Side-chain replacements in a minibinder against a nuclear transport factor 2 family protein

The surface covered by the binder consists mainly of β-strands, with a few residues from neighbouring loops and a helix, and it mixes nonpolar side chains with polar and charged ones. It belongs to a nuclear transport factor 2 family protein from Actinomycetes, and the sequence used may be one domain of that protein. The binder is a minibinder of 86 residues. All structures and effects described here are model-based predictions, and none has been tested by experiment.

Target sequence: MTTTEIQNTERVTKIFEAFGRGDVAYILDQLADDARFVSHLDPVVPWAGEFSGKDNVARFFQALGGSVDVTDHPVNAVVAQDDTVVAMGDVSFSVRETGKIGSSSWVYIFKLANGQVHSYDQFNDPGLAEAFR

Starting binder sequence: MKKKFYIDSDVEDDDDLAQNIIIAGNIVLYNVYNNISVPKKDFKKHLKILILIVETALEIVEDEEDKEELKEILEELKEELEELEE

Modelled complex:
């Protein structure tokens, strides 16, 4: 691994730690001003779709936190290559409005440059969306 | 598993999103098919995720040679998923 790849891995790891504590401000501080978040999910999921710019990324986290209570979010692998970091893991949650329990495996893809996150792409197995039906 | 997938994209010809998704596709493919951090019981879920990643790359990539390679990979992944669901 290069020095950049080591640094990018550390940055993503800290983002996961901040997510686990609900520290959205820390996460937003790691983003480029025009960072693009894309959740490749069925529109039934409240945080599905594209969020560009820090204000819209804040709304991504508001939709997520407002709709589910995340009960477990293990990160099983983090792999850096060049400016890309791929993380793989699982999530368990309850839907706040209905109490329905959901779970999913996920893959998160980050692109970083100059110590900032420029893009984030989220993929989940279809089980995530089923919790909202 | 017949073939490890690798997409050799020309960095200068593709946009940053397509390159990032192709790199991620290769990383996920390697981890899934070598059982590195993906338990056997979760293989099917991750194969579904990999299919979604390749489908997303197909929508973004402009190079016709890359598109054809992605279509071939996608067909192989879908055939593997069908075998698991039988």
């Amino acid at each position: 691994m290069t020095t950049t790849e080591i640094q990018n891995t550390e940055r993503v790891t800290k983002i996961f730690e901040a997510f686990g504590r609900g520290d959205v401000a820390y996460i937003l501080d790691q983003l480029a001003d025009d960072a693009r978040f894309v959740s490749h999910l069925d529109p039934v999921v409240p945080w599905a779709g594209e969020f560009s710019g820090k204000d819209n990324v804040a709304r991504f986290f508001q939709a997520l936190g407002g709709s589910v209570d995340v009960t477990d979010h293990p990160v099983n692998a983090v792999v850096a290559q060049d400016d890309t970091v791929v993380a793989m893991g699982d999530v368990s949650f309850s839907v706040r409005e209905t109490g329905k329990i959901g779970s999913s495996s996920w893959v998160y893809i980050f692109k970083l440059a100059n110590g900032q996150v420029h893009s984030y792409d989220q993929f989940n197995d279809p089980g995530l969306a089923e919790a909202f039906r | 598993m017949k073939k490890k997938f690798y997409i050799d994209s020309d960095v200068e010809d593709d946009d940053d999103l397509a390159q990032n998704i192709i790199i991620a596709g290769n990383i996920v493919l390697y981890n899934v098919y070598n059982n590195i951090s993906v338990p056997k019981k979760d293989f099917k879920k991750h194969l579904k995720i990999l299919i979604l990643i390749v489908e997303t790359a197909l929508e973004i990539v402009e190079d016709e040679e890359d598109k054809e390679e992605l279509k071939e990979i996608l067909e192989e992944l879908k055939e593997e998923l069908e075998e698991l669901e039988e």

In each round, a script makes one or more replacements in the reference, meaning the best design so far, and the variant is compared with it. The first reference is the starting binder, which the model cannot place on the target with confidence.

Round 1 tests H46Y, in the binder's second helix. Once it is introduced, the predicted interaction strengthens greatly. A defined complex appears, in which Y46 lies against target M88, S105 and V107 and hydrogen-bonds to the backbone of target G89 and W106. Tyrosine plausibly suits this site because its ring covers nonpolar surface while its hydroxyl reaches backbone groups beyond the span of histidine. This variant becomes the reference.

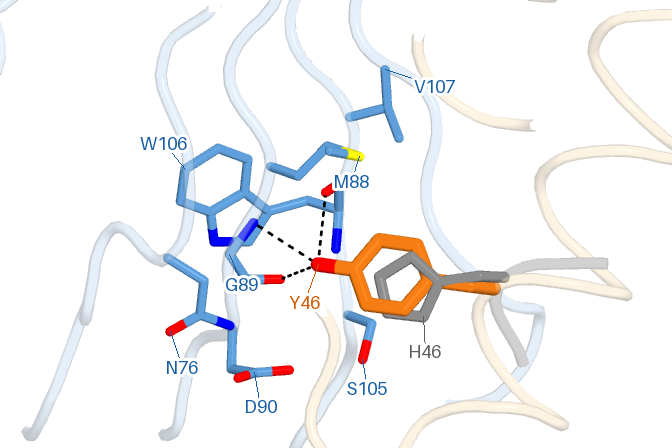
H46Y near target M88, G89, S105, W106 and V107, with the old side chain in gray, the new one in orange and target residues in blue. Each close-up shows one of several predicted models, with close polar atoms joined by dashes; the discussion ignores those that don't recur across predictions.

In round 2, A24N/S37L seems to diminish predicted affinity sharply. In the reference, A24 in the first helix rests on target I109, and the loop residue S37 on target A77. The variant has no reliable placement. Both new side chains are larger and may crowd these contacts, but their effects cannot be separated.

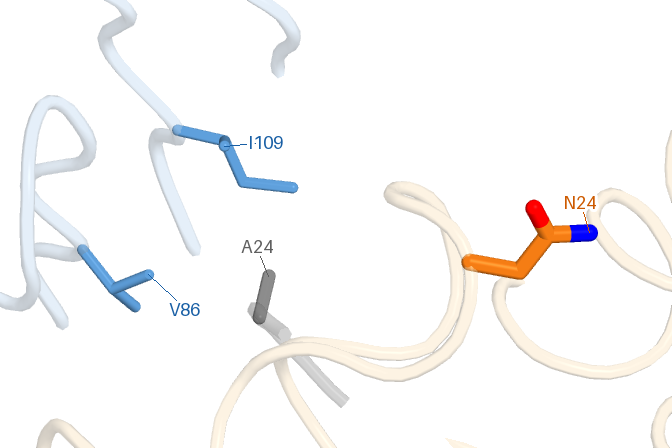
A24N overlaid on the reference pose, near target V86 and I109.

For round 3, our model estimates that A24N/Y46L/L52F greatly reduces binding. The complex is again undefined. Leucine lacks the ring and hydroxyl with which Y46 engages the target, while L52, in the second helix, only grazes target F123 and N124 in the reference. Since A24N recurs, the loss cannot be assigned to Y46L alone.

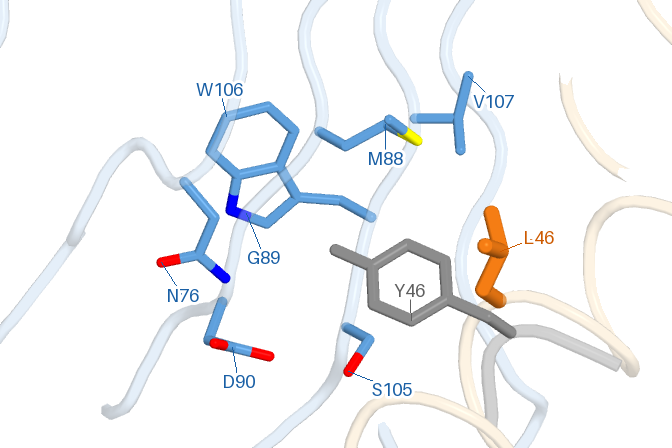
Y46L overlaid on the reference pose, near target M88, G89, S105 and W106.

Round 4 enters A24K/K45R, and the predicted effect on binding is about neutral. The binder, however, sits differently. K24 leaves target I109 for M88, G89, S105 and V107, forming a hydrogen bond to target S105 and a salt bridge with target D90. Position 45, in the second helix, trades packing on target S105 and D125 for a salt bridge with target D121. The result therefore does not show that lysine fits the original site of A24, and the reference is kept.

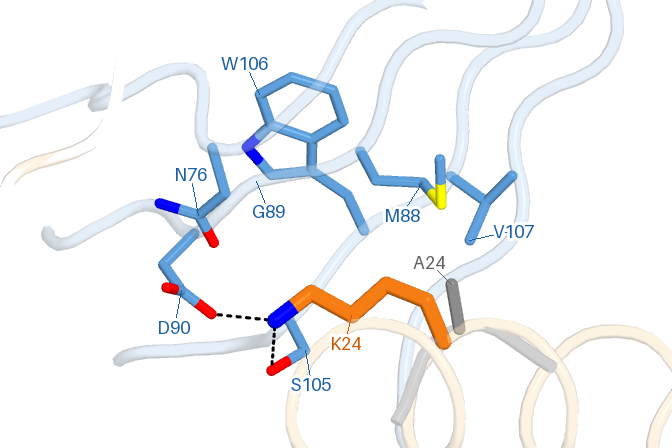
A24K near target M88, D90, S105 and V107, with the earlier binder overlaid on the new pose.

Once Y46F/T56W is introduced in round 5, the predicted interaction persists largely unaltered. Without a hydroxyl, F46 loses the backbone hydrogen bonds and lies on target N76, M88 and G89. W56, in the second helix, keeps the threonine's contact with target F123 and adds H40. The binder shifts, gaining packing on target H40, P43 and T84 but losing that of its V28 on target M88 and V107, as well as the hydrogen bond from its N20 to target K111. Gains and losses may cancel, and neither replacement is retained.

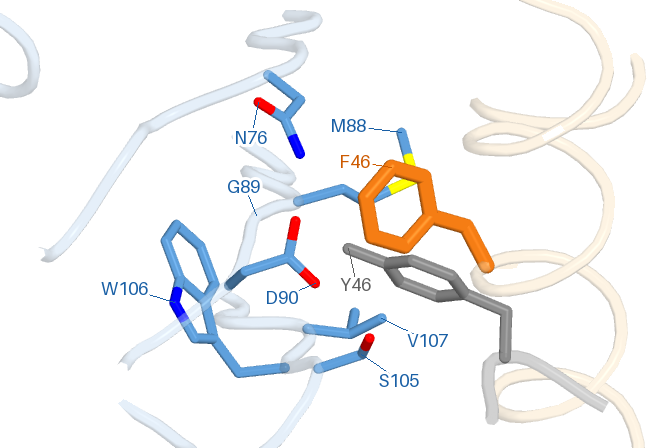
Y46F near target N76, M88, G89 and W106.

In round 6, S37K/K45R appears to lower predicted affinity severely. No dependable complex replaces the contacts of binder S37 with target A77 and binder K45 with target S105 and D125. K45R was tolerated in round 4, which casts suspicion on S37K, but that was in another pose.

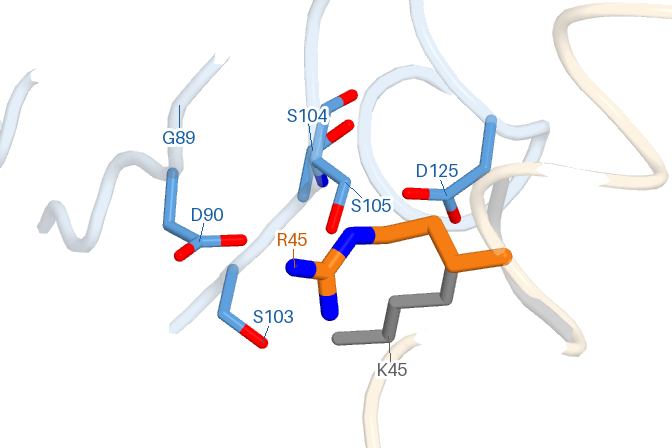
K45R overlaid on the reference pose, near target D90, S105 and D125.

Our model estimates that I23H/I27W, in round 7, causes a large drop in binding. These first-helix isoleucines lie on the target's strands, I23 on T84 and I27 on V79 and V86, and the variant cannot be positioned with confidence. A polar ring and a very bulky one probably fit these small side chains less well than isoleucine does.

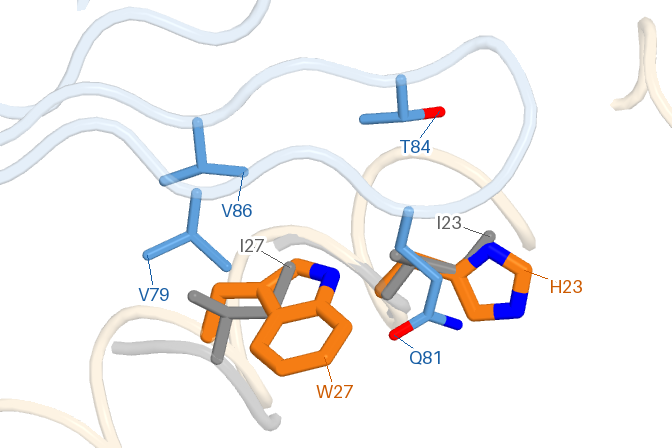
I23H/I27W overlaid on the reference pose, near target V79, Q81, T84 and V86.

The entry for round 8 is A24V/K45D, with a predicted effect that is strongly unfavorable. The model finds no convincing arrangement. Valine adds branched bulk where alanine meets target I109, and aspartate brings a negative charge to a position that packs on the acidic target D125. Either could be responsible.

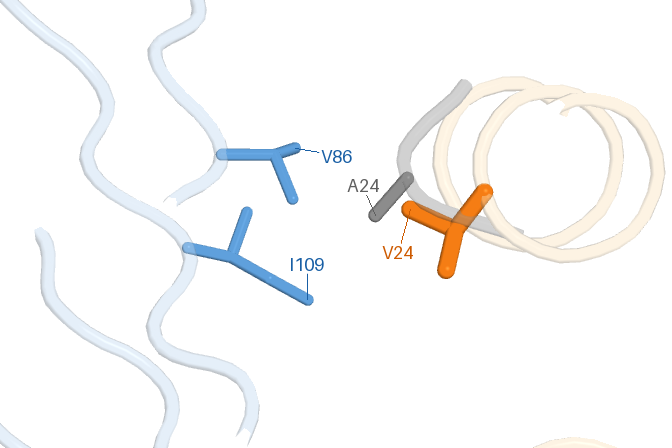
A24V overlaid on the reference pose, near target V86 and I109.

Once round 9 introduces A24Y/S37V, the modelled interaction weakens drastically. The small residues facing target I109 and A77 are again enlarged together, and the placement again becomes uncertain. Limited room at position 24 would account for this, although position 37 remains a possible cause.

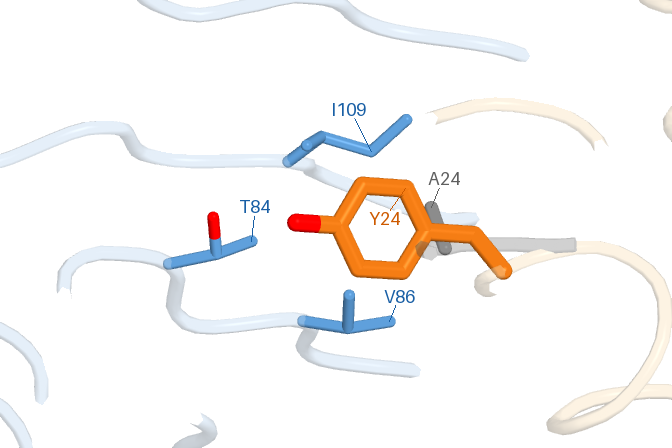
A24Y overlaid on the reference pose, near target T84, V86 and I109.

In round 10, A24D/Y46A/T56V seems to cost a great deal of predicted affinity. The variant has no well-defined complex. Alanine removes the ring and hydroxyl of Y46, and aspartate would put a charge against the nonpolar target I109. Both changes could mask any effect of valine at position 56, which faces target F123.

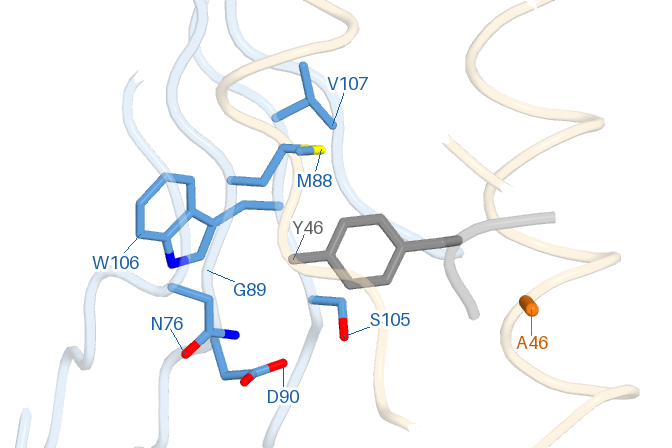
Y46A overlaid on the reference pose, near target M88, G89, S105 and W106.

For round 11, our model estimates that L17I/K48F boosts binding. F48, in the second helix, packs on target P126 as the lysine did, and an aromatic ring is often a good partner for proline. Position 17, in the first helix, still brushes target R36 but no longer D121. Binder I23 gains contact with target Q81, binder L52 settles on target F123, and the hydrogen bond of binder N20 moves from target K111 to T84. The benefit may be spread over these adjustments, and both replacements are carried forward.

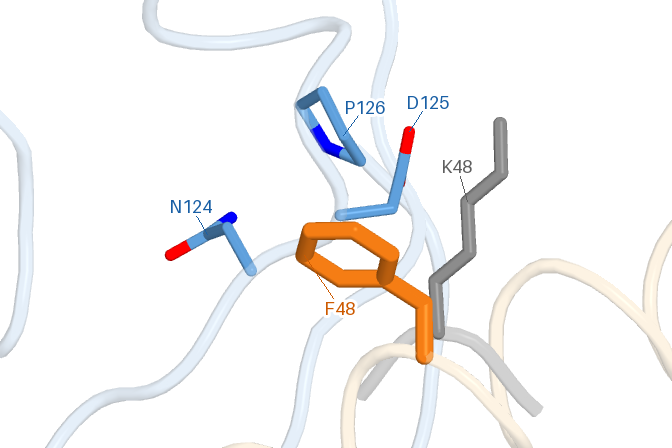
K48F near target N124, D125 and P126.

Round 12 enters D13E/N20P, and the effect is predicted to be favorable. The loop position 13 makes no persistent contact before or after. P20 gives up the hydrogen bond to target T84 but still packs on target K111, while binder D16 gains a backbone hydrogen bond to that lysine and binder A24 reaches target V86. Proline near the start of the first helix may hold this segment in a suitable shape. The pair joins the reference.

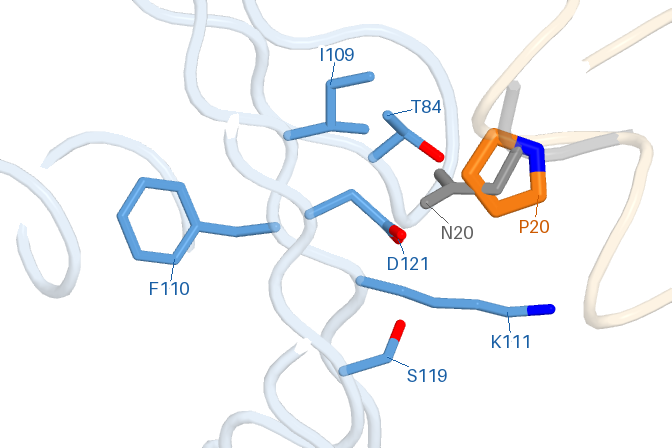
N20P near target T84, I109 and K111.

Once P20A/I53L is introduced in round 13, the computed interaction weakens greatly. A20 still touches target K111, but L53, in the second helix, keeps only target F123, whereas isoleucine also reached V107. Binder I21 loses target D121, and binder I49 loses target D125. The loss of proline's rigidity and the altered branching at position 53 may both contribute.

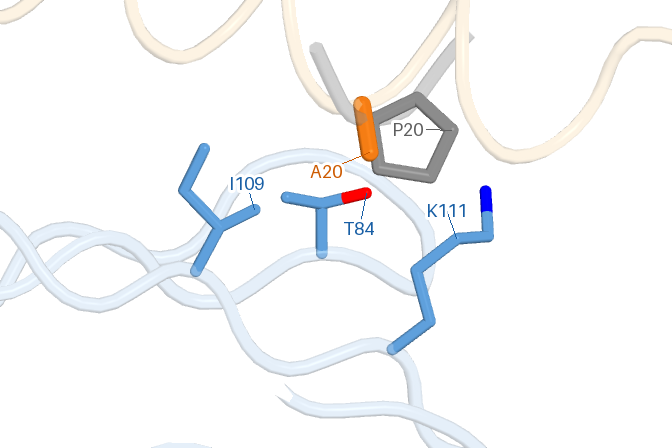
P20A near target T84, I109 and K111.

In round 14, V28T/V38K appears to diminish predicted affinity substantially. V28, in the first helix, packs on target M88 and V107, and the loop residue V38 skims target M88; neither new residue keeps a lasting contact. The binder shifts, and although its F48 and I49 gain packing, its D16 loses both a salt bridge and a hydrogen bond to target K111. Threonine resembles valine in shape, so its polarity is a likely liability, though V38K may share the cost.

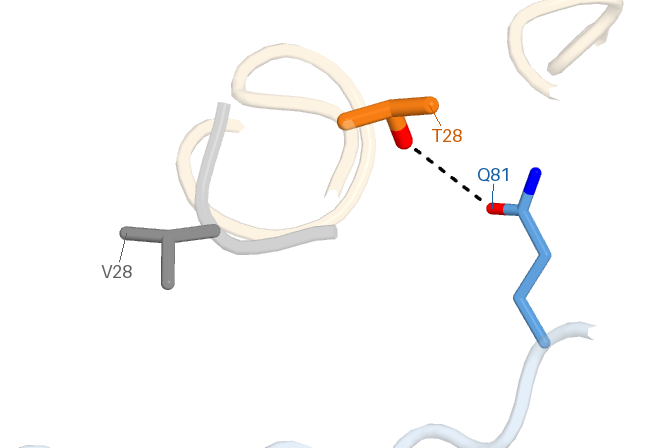
V28T with target Q81, the earlier binder being overlaid on the new pose.

Our model estimates that D42E/Y46F/I53L, in round 15, diminishes binding. The loop residue at 42 stays near the like charge of target D90, while adding a hydrogen bond to target S105. F46 preserves the tyrosine's packing but not its backbone hydrogen bonds, and L53 again misses target V107. These losses offer a plausible explanation. The drop is smaller than in round 13, which shares I53L, suggesting that P20A mattered there.

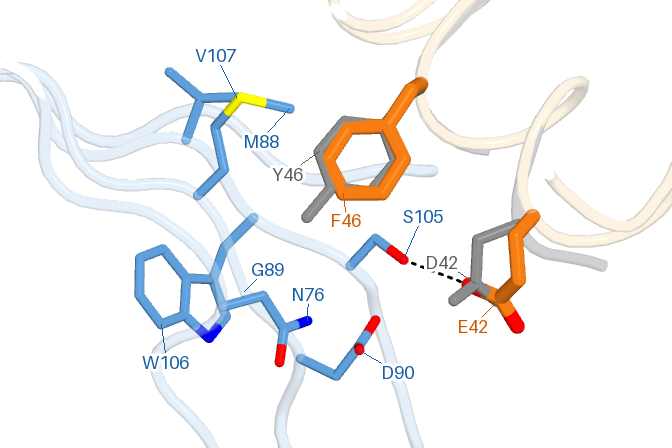
D42E and Y46F near target M88, G89, D90, S105 and W106.

The entry for round 16 is D42K alone, and its predicted effect is essentially neutral. The like-charge pairing with target D90 becomes a salt bridge, and binder F48 gains contact with target D125. Water may screen the charges at this loop enough that reversing one matters little. The reference keeps D42.

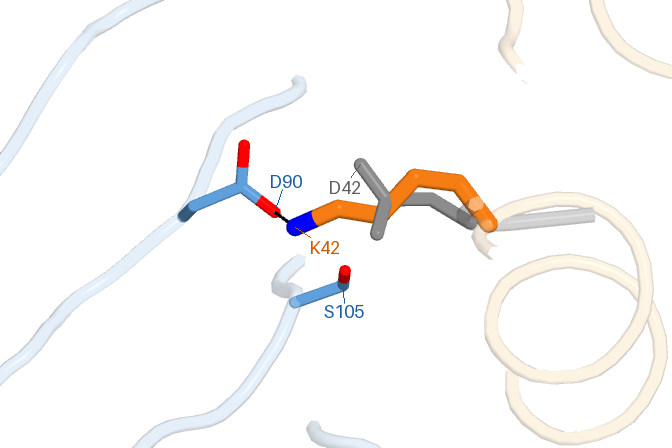
D42K near target D90 and S105.

Once V28I/I49M is introduced in round 17, the predicted interaction weakens. I28 keeps target V107 but exchanges M88 for V86. M49, in the second helix, keeps target S105, W106, V107 and N124 but exchanges D125 for F123, and binder I53 loses target V107. Both replacements are nonpolar, so the cost probably lies in shape.

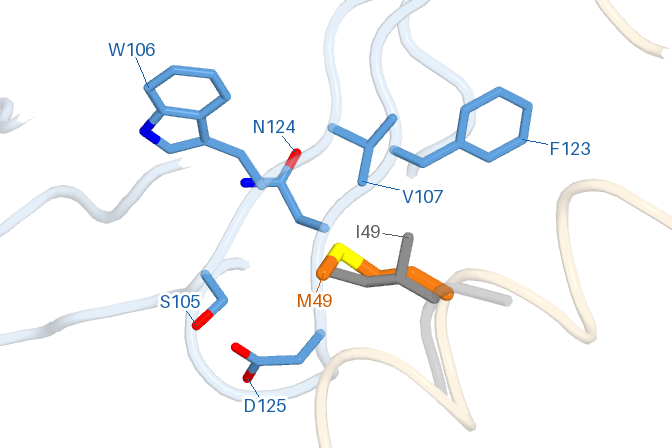
I49M near target S105, W106, V107, F123, N124 and D125.

In round 18, D8Y/S9V/V38I seems to enhance predicted affinity. All three positions lie in loops, and none of the new residues touches the target steadily, so even the faint contact of binder V38 with target M88 disappears. Target K111 gains a hydrogen bond from binder Q19 and loses one from the backbone of binder D16. These contacts do not explain the improvement. The variant becomes the reference.

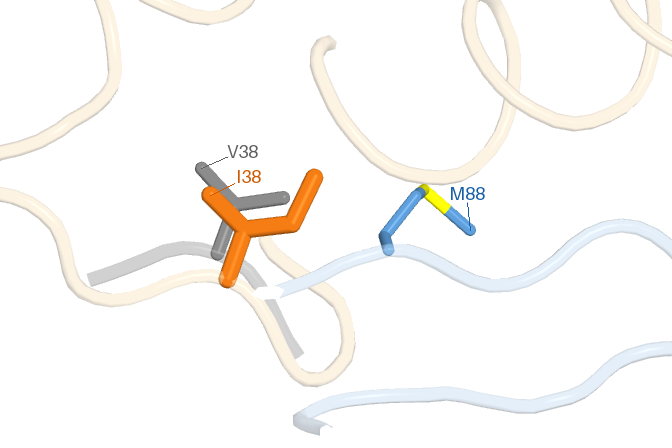
V38I near target M88.

For round 19, our model estimates that V28P/D42I greatly impairs binding. The binder can no longer be placed reliably. Proline well within the first helix probably distorts the segment that meets target M88 and V107, while isoleucine removes the charge near target D90. Since position 42 tolerated a charge reversal, V28P is the likelier cause, though it is not isolated.

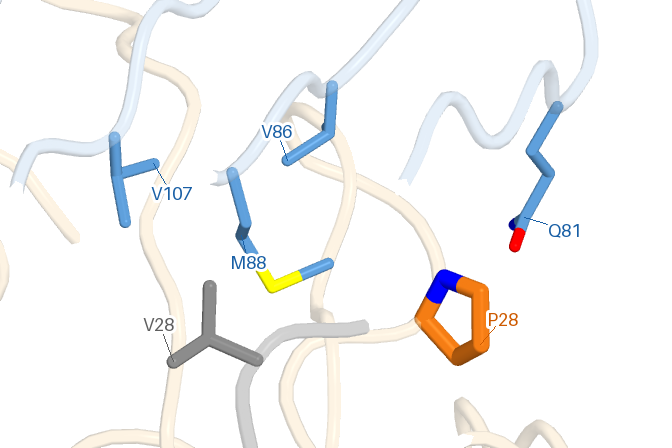
V28P overlaid on the reference pose, near target V86, M88 and V107.

The best design overall is that of round 18, which carries D8Y/S9V/D13E/L17I/N20P/V38I/H46Y/K48F. It is predicted to bind far better than the starting binder, and its interface is modelled with confidence.

Final binder sequence: MKKKFYIYVDVEEDDDIAQPIIIAGNIVLYNVYNNISIPKKDFKKYLFILILIVETALEIVEDEEDKEELKEILEELKEELEELEE

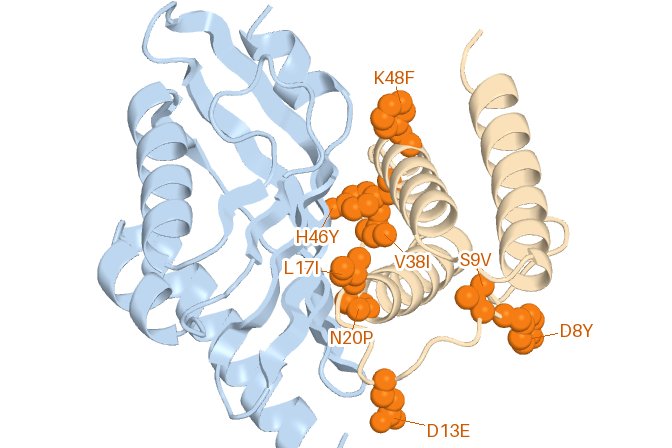
The final complex, with the target in pale blue, the binder in pale orange and side chains that differ from the start as orange spheres.

The predictions favor a binder that lays two helices across the target's nonpolar strand residues. The clearest preference is for tyrosine at binder position 46, which packs on target M88, S105 and V107 and hydrogen-bonds to the backbone of G89 and W106. Along the same helix, they favor binder I49 and I53 on target V107, with I53, L52 and T56 covering target F123. Lysine at binder position 45 lies by target D125, and phenylalanine at 48 on target P126.

On the first helix, the favored residues are compact and nonpolar: I23 on target Q81 and T84, A24 on target V86 and I109, I27 on target V79 and V86, and V28 on target M88 and V107. Binder P20 packs on target K111, to which binder E13, D16 and Q19 supply polar contacts.

The predictions argue against larger residues at binder positions 24 and 37, rings at 23 and 27, and polarity or proline at 28. Even conservative changes at 28, 49 and 53 appear costly, although all these cautions rest on combined replacements. A salt bridge to target D90 brings no evident gain, which suggests that close nonpolar fit and the tyrosine's hydrogen bonds matter more on this surface than an added charge pair.